Target, a KEOPS complex subunit from Methanothermobacter: MNPELQPQNRQKKMMISITIKAEYESREEAEIMKRALEPDNASFVESEIQGSEVRFTTEADSIGTALNTADDLIFSEMVVEKMMKPCDTD

Starting binder, a nanobody (VHH): EVQLVESGGGLVQPGGSLRLSCAASGFDNSIAPLAWYRQAPGKGRELVAGIRRSGTILYADSVKGRFTISRDNAKNTLYLQMNSLRPEDTAVYYCAAWAFDLDTGIITVHWGQGTLVTVSS

The two are predicted to dock like this:
């Protein structure tokens, strides 16, 4: 009798979707980096691998928050990269 | 539009010094982290040094104590002071900046063209 209209109502909030693409030399390196960063990424950052690239996605309600999240993630990636020396042991 | 302009590379003898600069434009003052990477012939690109917005700094072990990263927020310029240079520091040096694209909502990495540093007698 009354089909409730389920509006596909996307409120036009000021939500900023951040996608960060990190390219690595191999898929193995990408998987190591993705796994190393997962504990820090908890409930606010999603990650996925395509080939040798890891894509990190998160949402924020302001540009300032988005930049802070990205700053933290990029720097965490640098810390992991520094701690790992995959190419010297051959 | 984001632009990175690198300068300061060249030929230098072992033990010498060079100062690299990377002028960034097309960002606001809230630039995400900046970094120097290098790529030696036949090798993959490696992190040399990074600096976050708050000023926290990271160095690769191979350069710690010899290289100093710094930034001038007023000029949006990233520096790398390289002292006690060694032949193994020979590489193309790239600055990297992560910038937010207002049109797409995506943060992308931007690279300079690279500046060659050759350390040889």

The site combined a helical face of the target, from Leu67 to Lys85, with a strand running from Ser17 to Glu23. The nanobody covered the helix with its three CDR loops and part of its framework, while CDR3 also paired with the strand. Numbering is sequential along each chain and follows no antibody scheme. All structures and binding effects here were computed, not measured. Each step was compared with the reference, meaning the best design up to that point.

## Step 1: p.Pro33Tyr

Variant p.Pro33Tyr had lower predicted affinity than the reference, here the starting design. Pro33 in CDR1 had rested against target Ile74 and Met78. The tyrosine variant could not be placed reliably, so crowding by the larger ring was only a possible cause.

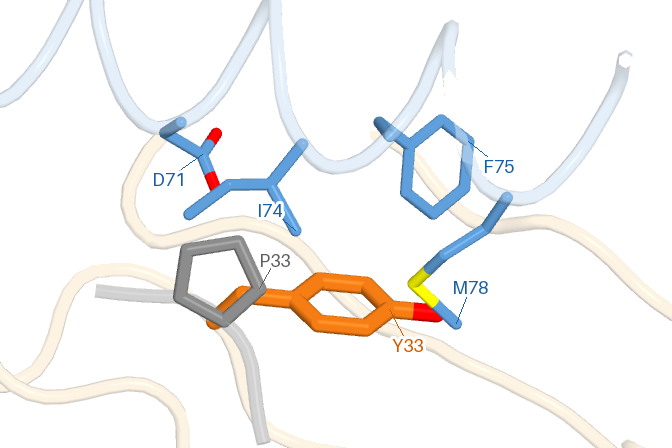
The p.Pro33Tyr close-up shows the old side chain in gray, the new one in orange, and target Asp71, Ile74, Phe75 and Met78 in blue. These views use one predicted model apiece and draw its polar contacts as dashes; a bond that most other predictions lack is treated as absent in the text.

## Step 2: p.Gly50Ile

Taken alone, p.Gly50Ile was predicted to weaken binding. Gly50 in CDR2 had just grazed target Phe75 and Met78. No dependable model of the new complex emerged, perhaps because there was too little room for a branched side chain.

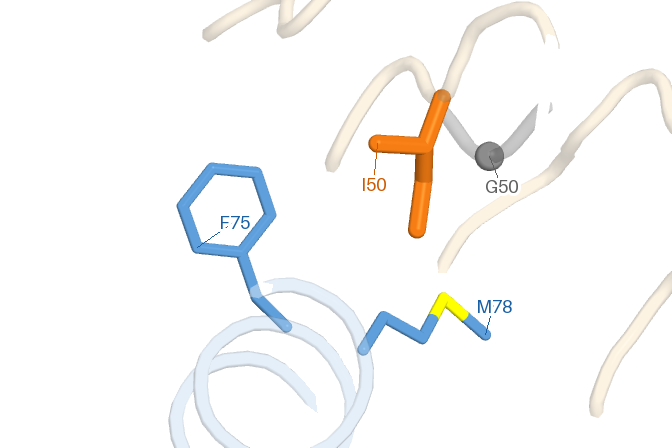
Mutation p.Gly50Ile is shown with target Phe75 and Met78.

## Step 3: p.Val109Arg

The p.Val109Arg variant was expected to bind far more tightly than the reference, and replaced it. Val109 in CDR3 had made no lasting contact. Arginine formed salt bridges with target Glu77 and Glu81 and a hydrogen bond to the backbone of target Glu23, so its length and positive charge apparently suited this acidic patch.

Elsewhere, binder Trp98 gained contact with target Ile20 and Ala22, and binder Ile107 added a backbone hydrogen bond with target Lys21. Binder Ala35 and Trp98 lost their packing against target Met78.

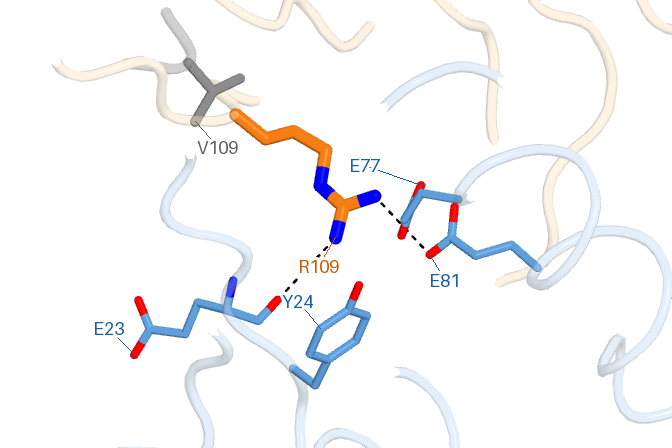
Mutation p.Val109Arg appears with target Glu23, Tyr24, Glu77 and Glu81.

## Step 4: p.Asp28Ile

The p.Asp28Ile change was roughly neutral for predicted binding and was not kept. Neither residue at this CDR1 position touched the target consistently, which probably explained why losing the charge mattered little.

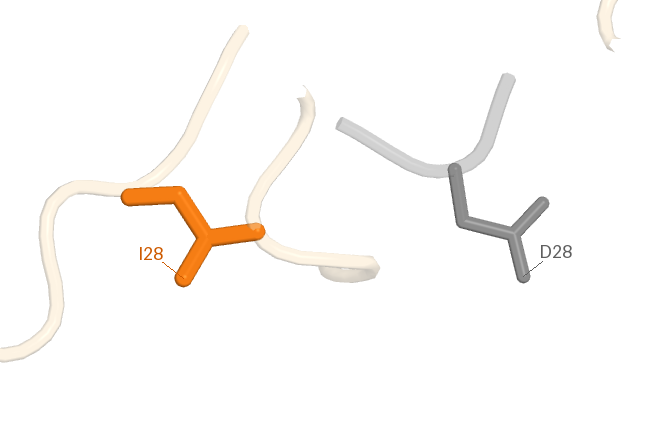
For p.Asp28Ile, the old binder is overlaid on the new pose, with no target residue near enough to draw.

## Step 5: p.Ile106Trp

For p.Ile106Trp, computed affinity was far below that of the reference. Ile106 in CDR3 had leaned on target Lys21, and tryptophan reached target Thr19 and Arg55 as well. These contacts did not explain the drop: touching more of the target was no guarantee of a better design.

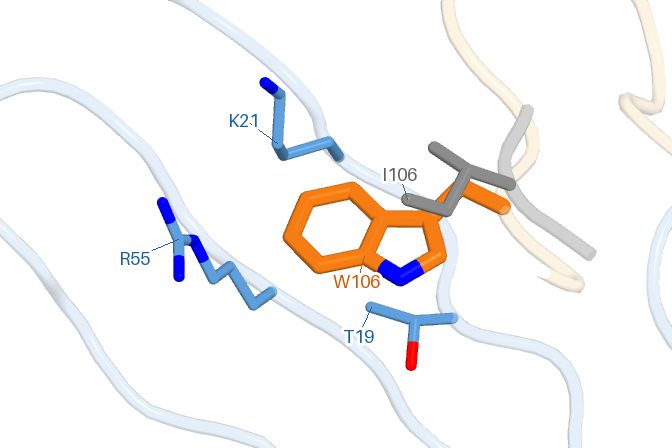
Target Thr19, Lys21 and Arg55 are drawn beside p.Ile106Trp.

## Step 6: p.Arg109Met

On its own, p.Arg109Met was predicted to loosen binding greatly. Methionine only brushed target Lys21, and the links to target Glu23, Glu77 and Glu81 disappeared. Because methionine is long but uncharged, this suggested that arginine's charge and hydrogen bonding mattered beyond its reach.

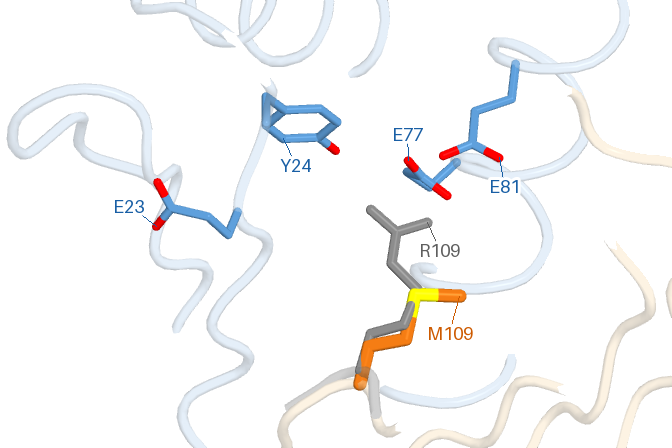
Mutation p.Arg109Met is shown with target Glu23, Tyr24, Glu77 and Glu81.

## Step 7: p.Pro33Thr

The p.Pro33Thr variant was expected to bind about as tightly as the reference, so proline stayed. Threonine kept the contact with target Ile74, touched target Met78 and hydrogen-bonded to target Asp71. A small side chain seemed to fit, although the added bond may only have repaid the cost of shedding water.

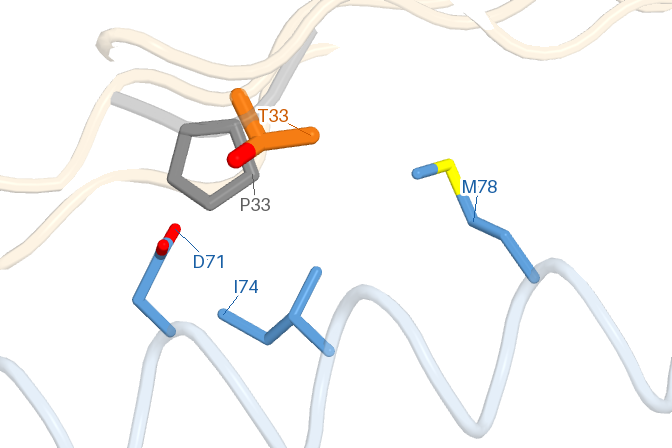
Mutation p.Pro33Thr appears with target Asp71, Ile74 and Met78.

## Step 8: p.Ile107Tyr

The p.Ile107Tyr change helped predicted binding and joined Arg109 in the new reference. Like isoleucine, this CDR3 tyrosine lay against target Ile18 and Ile20 and made backbone hydrogen bonds with target Thr19 and Lys21. It also reached target Leu67, Ala70 and Ile74, so its ring probably filled a hydrophobic space between strand and helix.

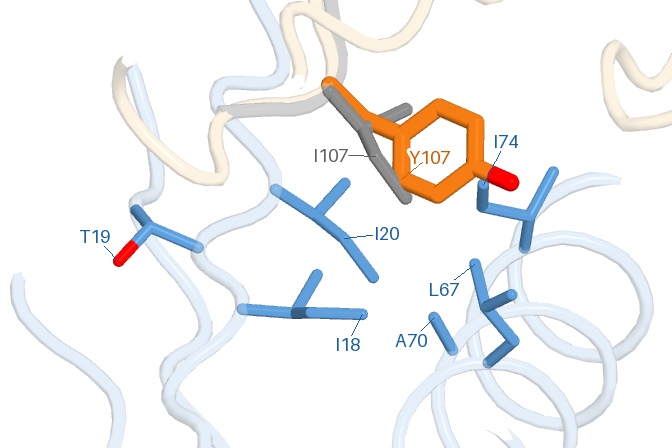
Target Ile18, Thr19, Ile20, Leu67, Ala70 and Ile74 are drawn around p.Ile107Tyr.

## Step 9: p.Arg53Lys

Variant p.Arg53Lys had a modelled affinity similar to the reference and was set aside. In CDR2, lysine preserved arginine's positive charge, its hydrogen bond to target Asn68 and its backbone hydrogen bond to target Asp71. Packing against target Leu67 was lost without evident cost.

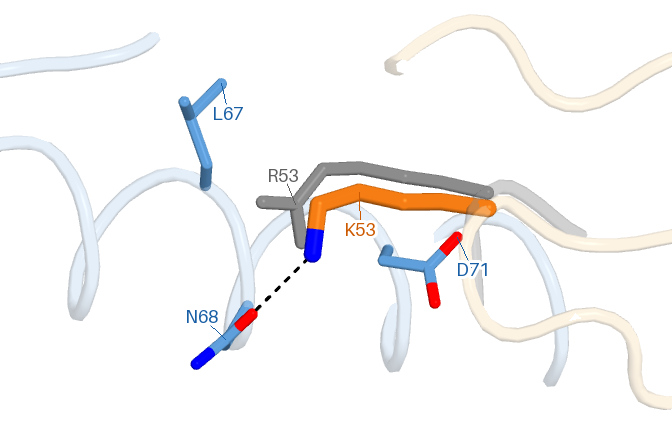
Mutation p.Arg53Lys is shown with target Leu67, Asn68 and Asp71.

## Step 10: p.Arg53Gly

By itself, p.Arg53Gly left predicted binding about as tight as before, and the reference stood. Of arginine's contacts, glycine retained only the backbone hydrogen bond to target Asp71. The side chain therefore seemed dispensable, though new contacts between binder framework residues 42 to 44 and the target's C-terminal tail could have masked a loss.

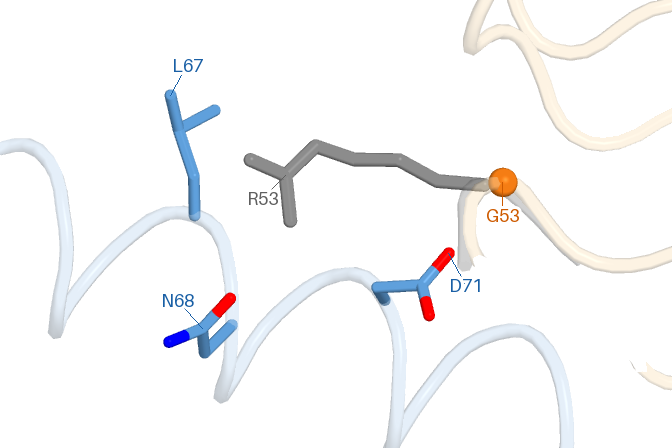
Mutation p.Arg53Gly appears with target Leu67, Asn68 and Asp71.

## Step 11: p.Pro33Tyr

The p.Pro33Tyr variant, now carrying Arg109 and Tyr107, was expected to bind more weakly than the reference. Proline had touched target Ile74; tyrosine also met target Phe75 and Met78 and hydrogen-bonded to the Phe75 backbone. However, binder Arg52 and Arg53 lost their packing against target Asp71 and Leu67, respectively, suggesting that the bulky ring disturbed CDR2.

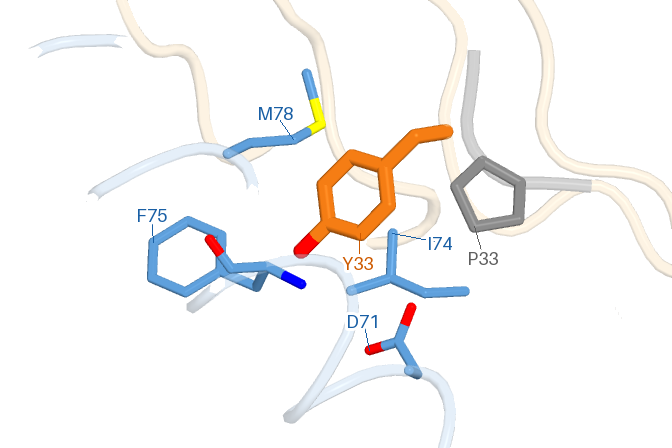
Target Asp71, Ile74, Phe75 and Met78 are drawn beside p.Pro33Tyr.

## Step 12: p.Ile51Glu

The p.Ile51Glu change was about neutral for computed binding and was dropped. Both residues at this CDR2 position only skimmed target Met78, so the new charge probably had little part in the interface.

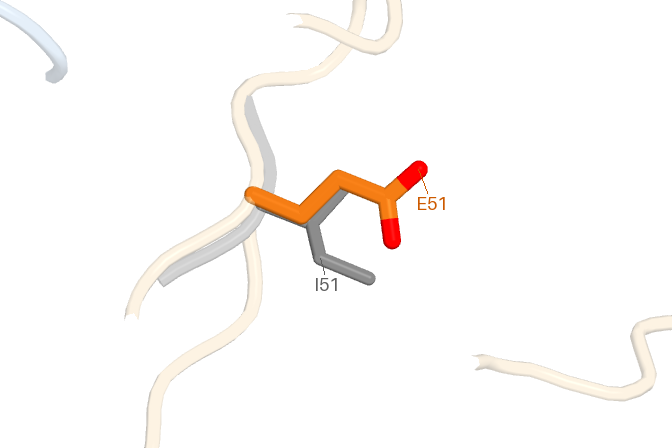
Mutation p.Ile51Glu is shown with no target residue close enough to draw.

## Step 13: p.Leu34Tyr

For p.Leu34Tyr, predicted affinity was similar to that of the reference, which was retained. Leucine and tyrosine alike scarcely met target Met78. Unlike its CDR1 neighbor at position 33, this side chain seemed peripheral to the binding surface.

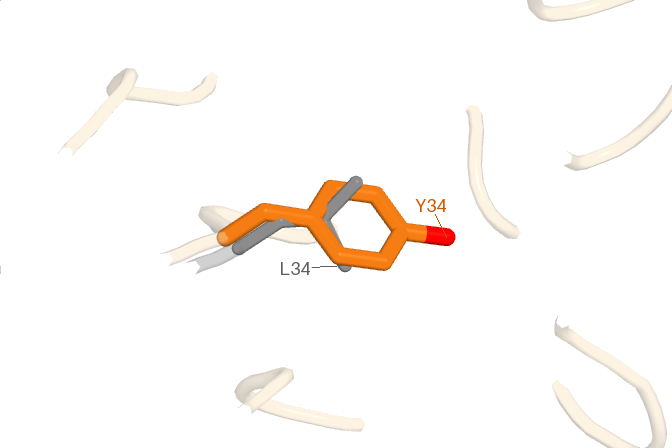
Mutation p.Leu34Tyr appears without target residues, as none lay near enough.

## Step 14: p.Gly105Asn

Taken alone, p.Gly105Asn was predicted to leave binding much the same, and it was not carried forward. Asparagine kept this CDR3 position's backbone hydrogen bond with target Thr19. It added contact with target Ile18 and a hydrogen bond to the backbone of target Ser17, with no apparent benefit.

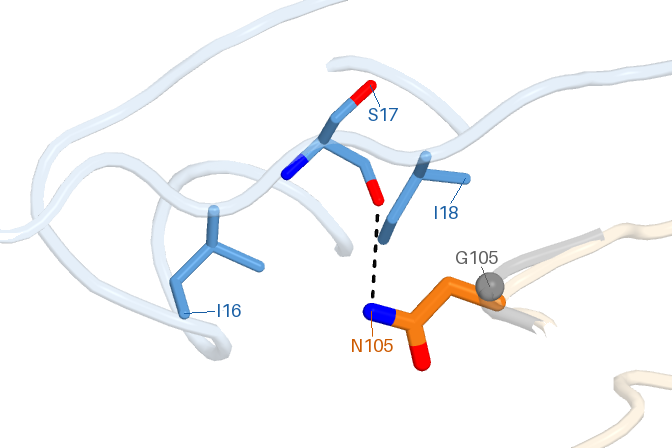
Mutation p.Gly105Asn is shown with target Ile16, Ser17 and Ile18.

## Step 15: p.Gly105Leu

The p.Gly105Leu variant was expected to bind about as well as the reference, so glycine remained. Leucine also touched target Ile18 and preserved the backbone bond with target Thr19. That bond, shared by glycine, asparagine and leucine, likely counted for more than the side chain.

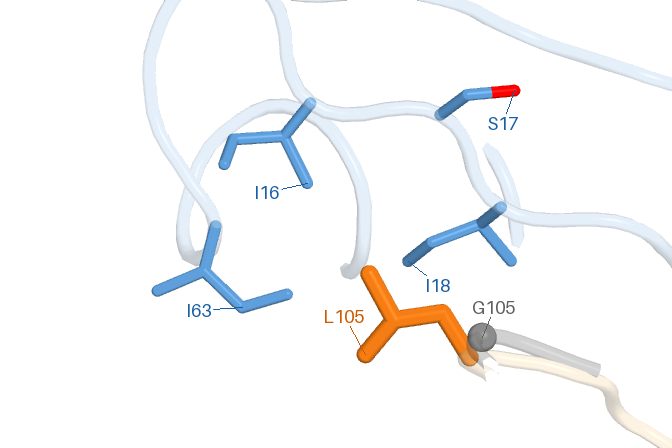
Target Ile16, Ser17, Ile18 and Ile63 are drawn beside p.Gly105Leu.

## Step 16: p.Tyr107Ser

The p.Tyr107Ser change hurt predicted binding. Serine maintained the backbone bonds with target Thr19 and Lys21 but lost the packing against target Ile18, Ile20, Leu67, Ala70 and Ile74. Strand pairing and a hydroxyl group apparently could not substitute for the ring.

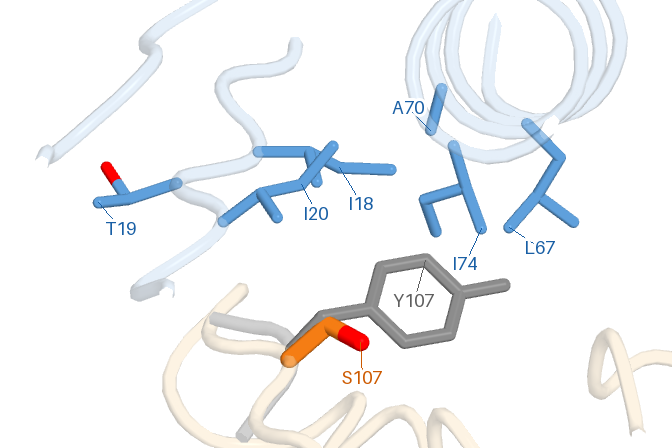
Mutation p.Tyr107Ser appears with target Ile18, Thr19, Ile20, Leu67, Ala70 and Ile74.

## The best design and what the predictions favored

The best design, with far stronger predicted binding than the start, was p.Ile107Tyr/p.Val109Arg: EVQLVESGGGLVQPGGSLRLSCAASGFDNSIAPLAWYRQAPGKGRELVAGIRRSGTILYADSVKGRFTISRDNAKNTLYLQMNSLRPEDTAVYYCAAWAFDLDTGIYTRHWGQGTLVTVSS

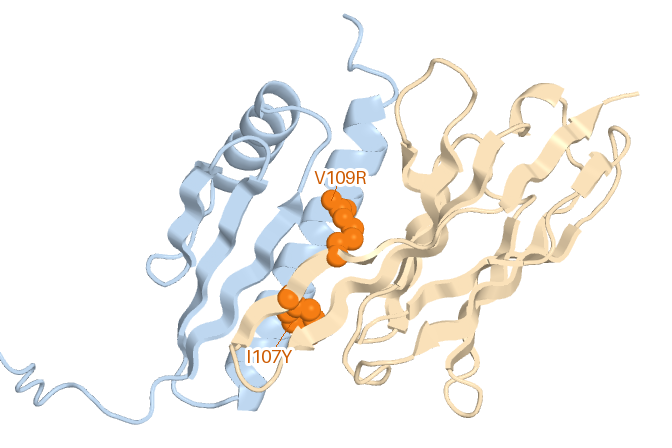
The whole complex shows the target in pale blue and the binder in pale orange, with the p.Ile107Tyr/p.Val109Arg side chains as orange spheres.

The predictions favored a CDR3 paired with the target strand through the backbone of binder positions 105 and 107. They preferred a large aromatic side chain, tyrosine, at 107 to span strand and helix, and a long, positive one, arginine, at 109 to meet target Glu77 and Glu81.

In the confidently modelled final interface, binder Leu47, Leu58 and Trp98 covered hydrophobic target surface, while binder Arg52 paired with target Asp71 and Asp72, and binder Asp61 with target Lys82. These positions were never varied, so their preferences remained untested.

Substitutions tried at binder positions 28, 34, 51, 53 and 105 made little predicted difference. The predictions favored keeping binder position 33 small, 50 as glycine and 106 as isoleucine, and they argued against adding bulk at those sites, shrinking 107 to serine or removing the charge at 109.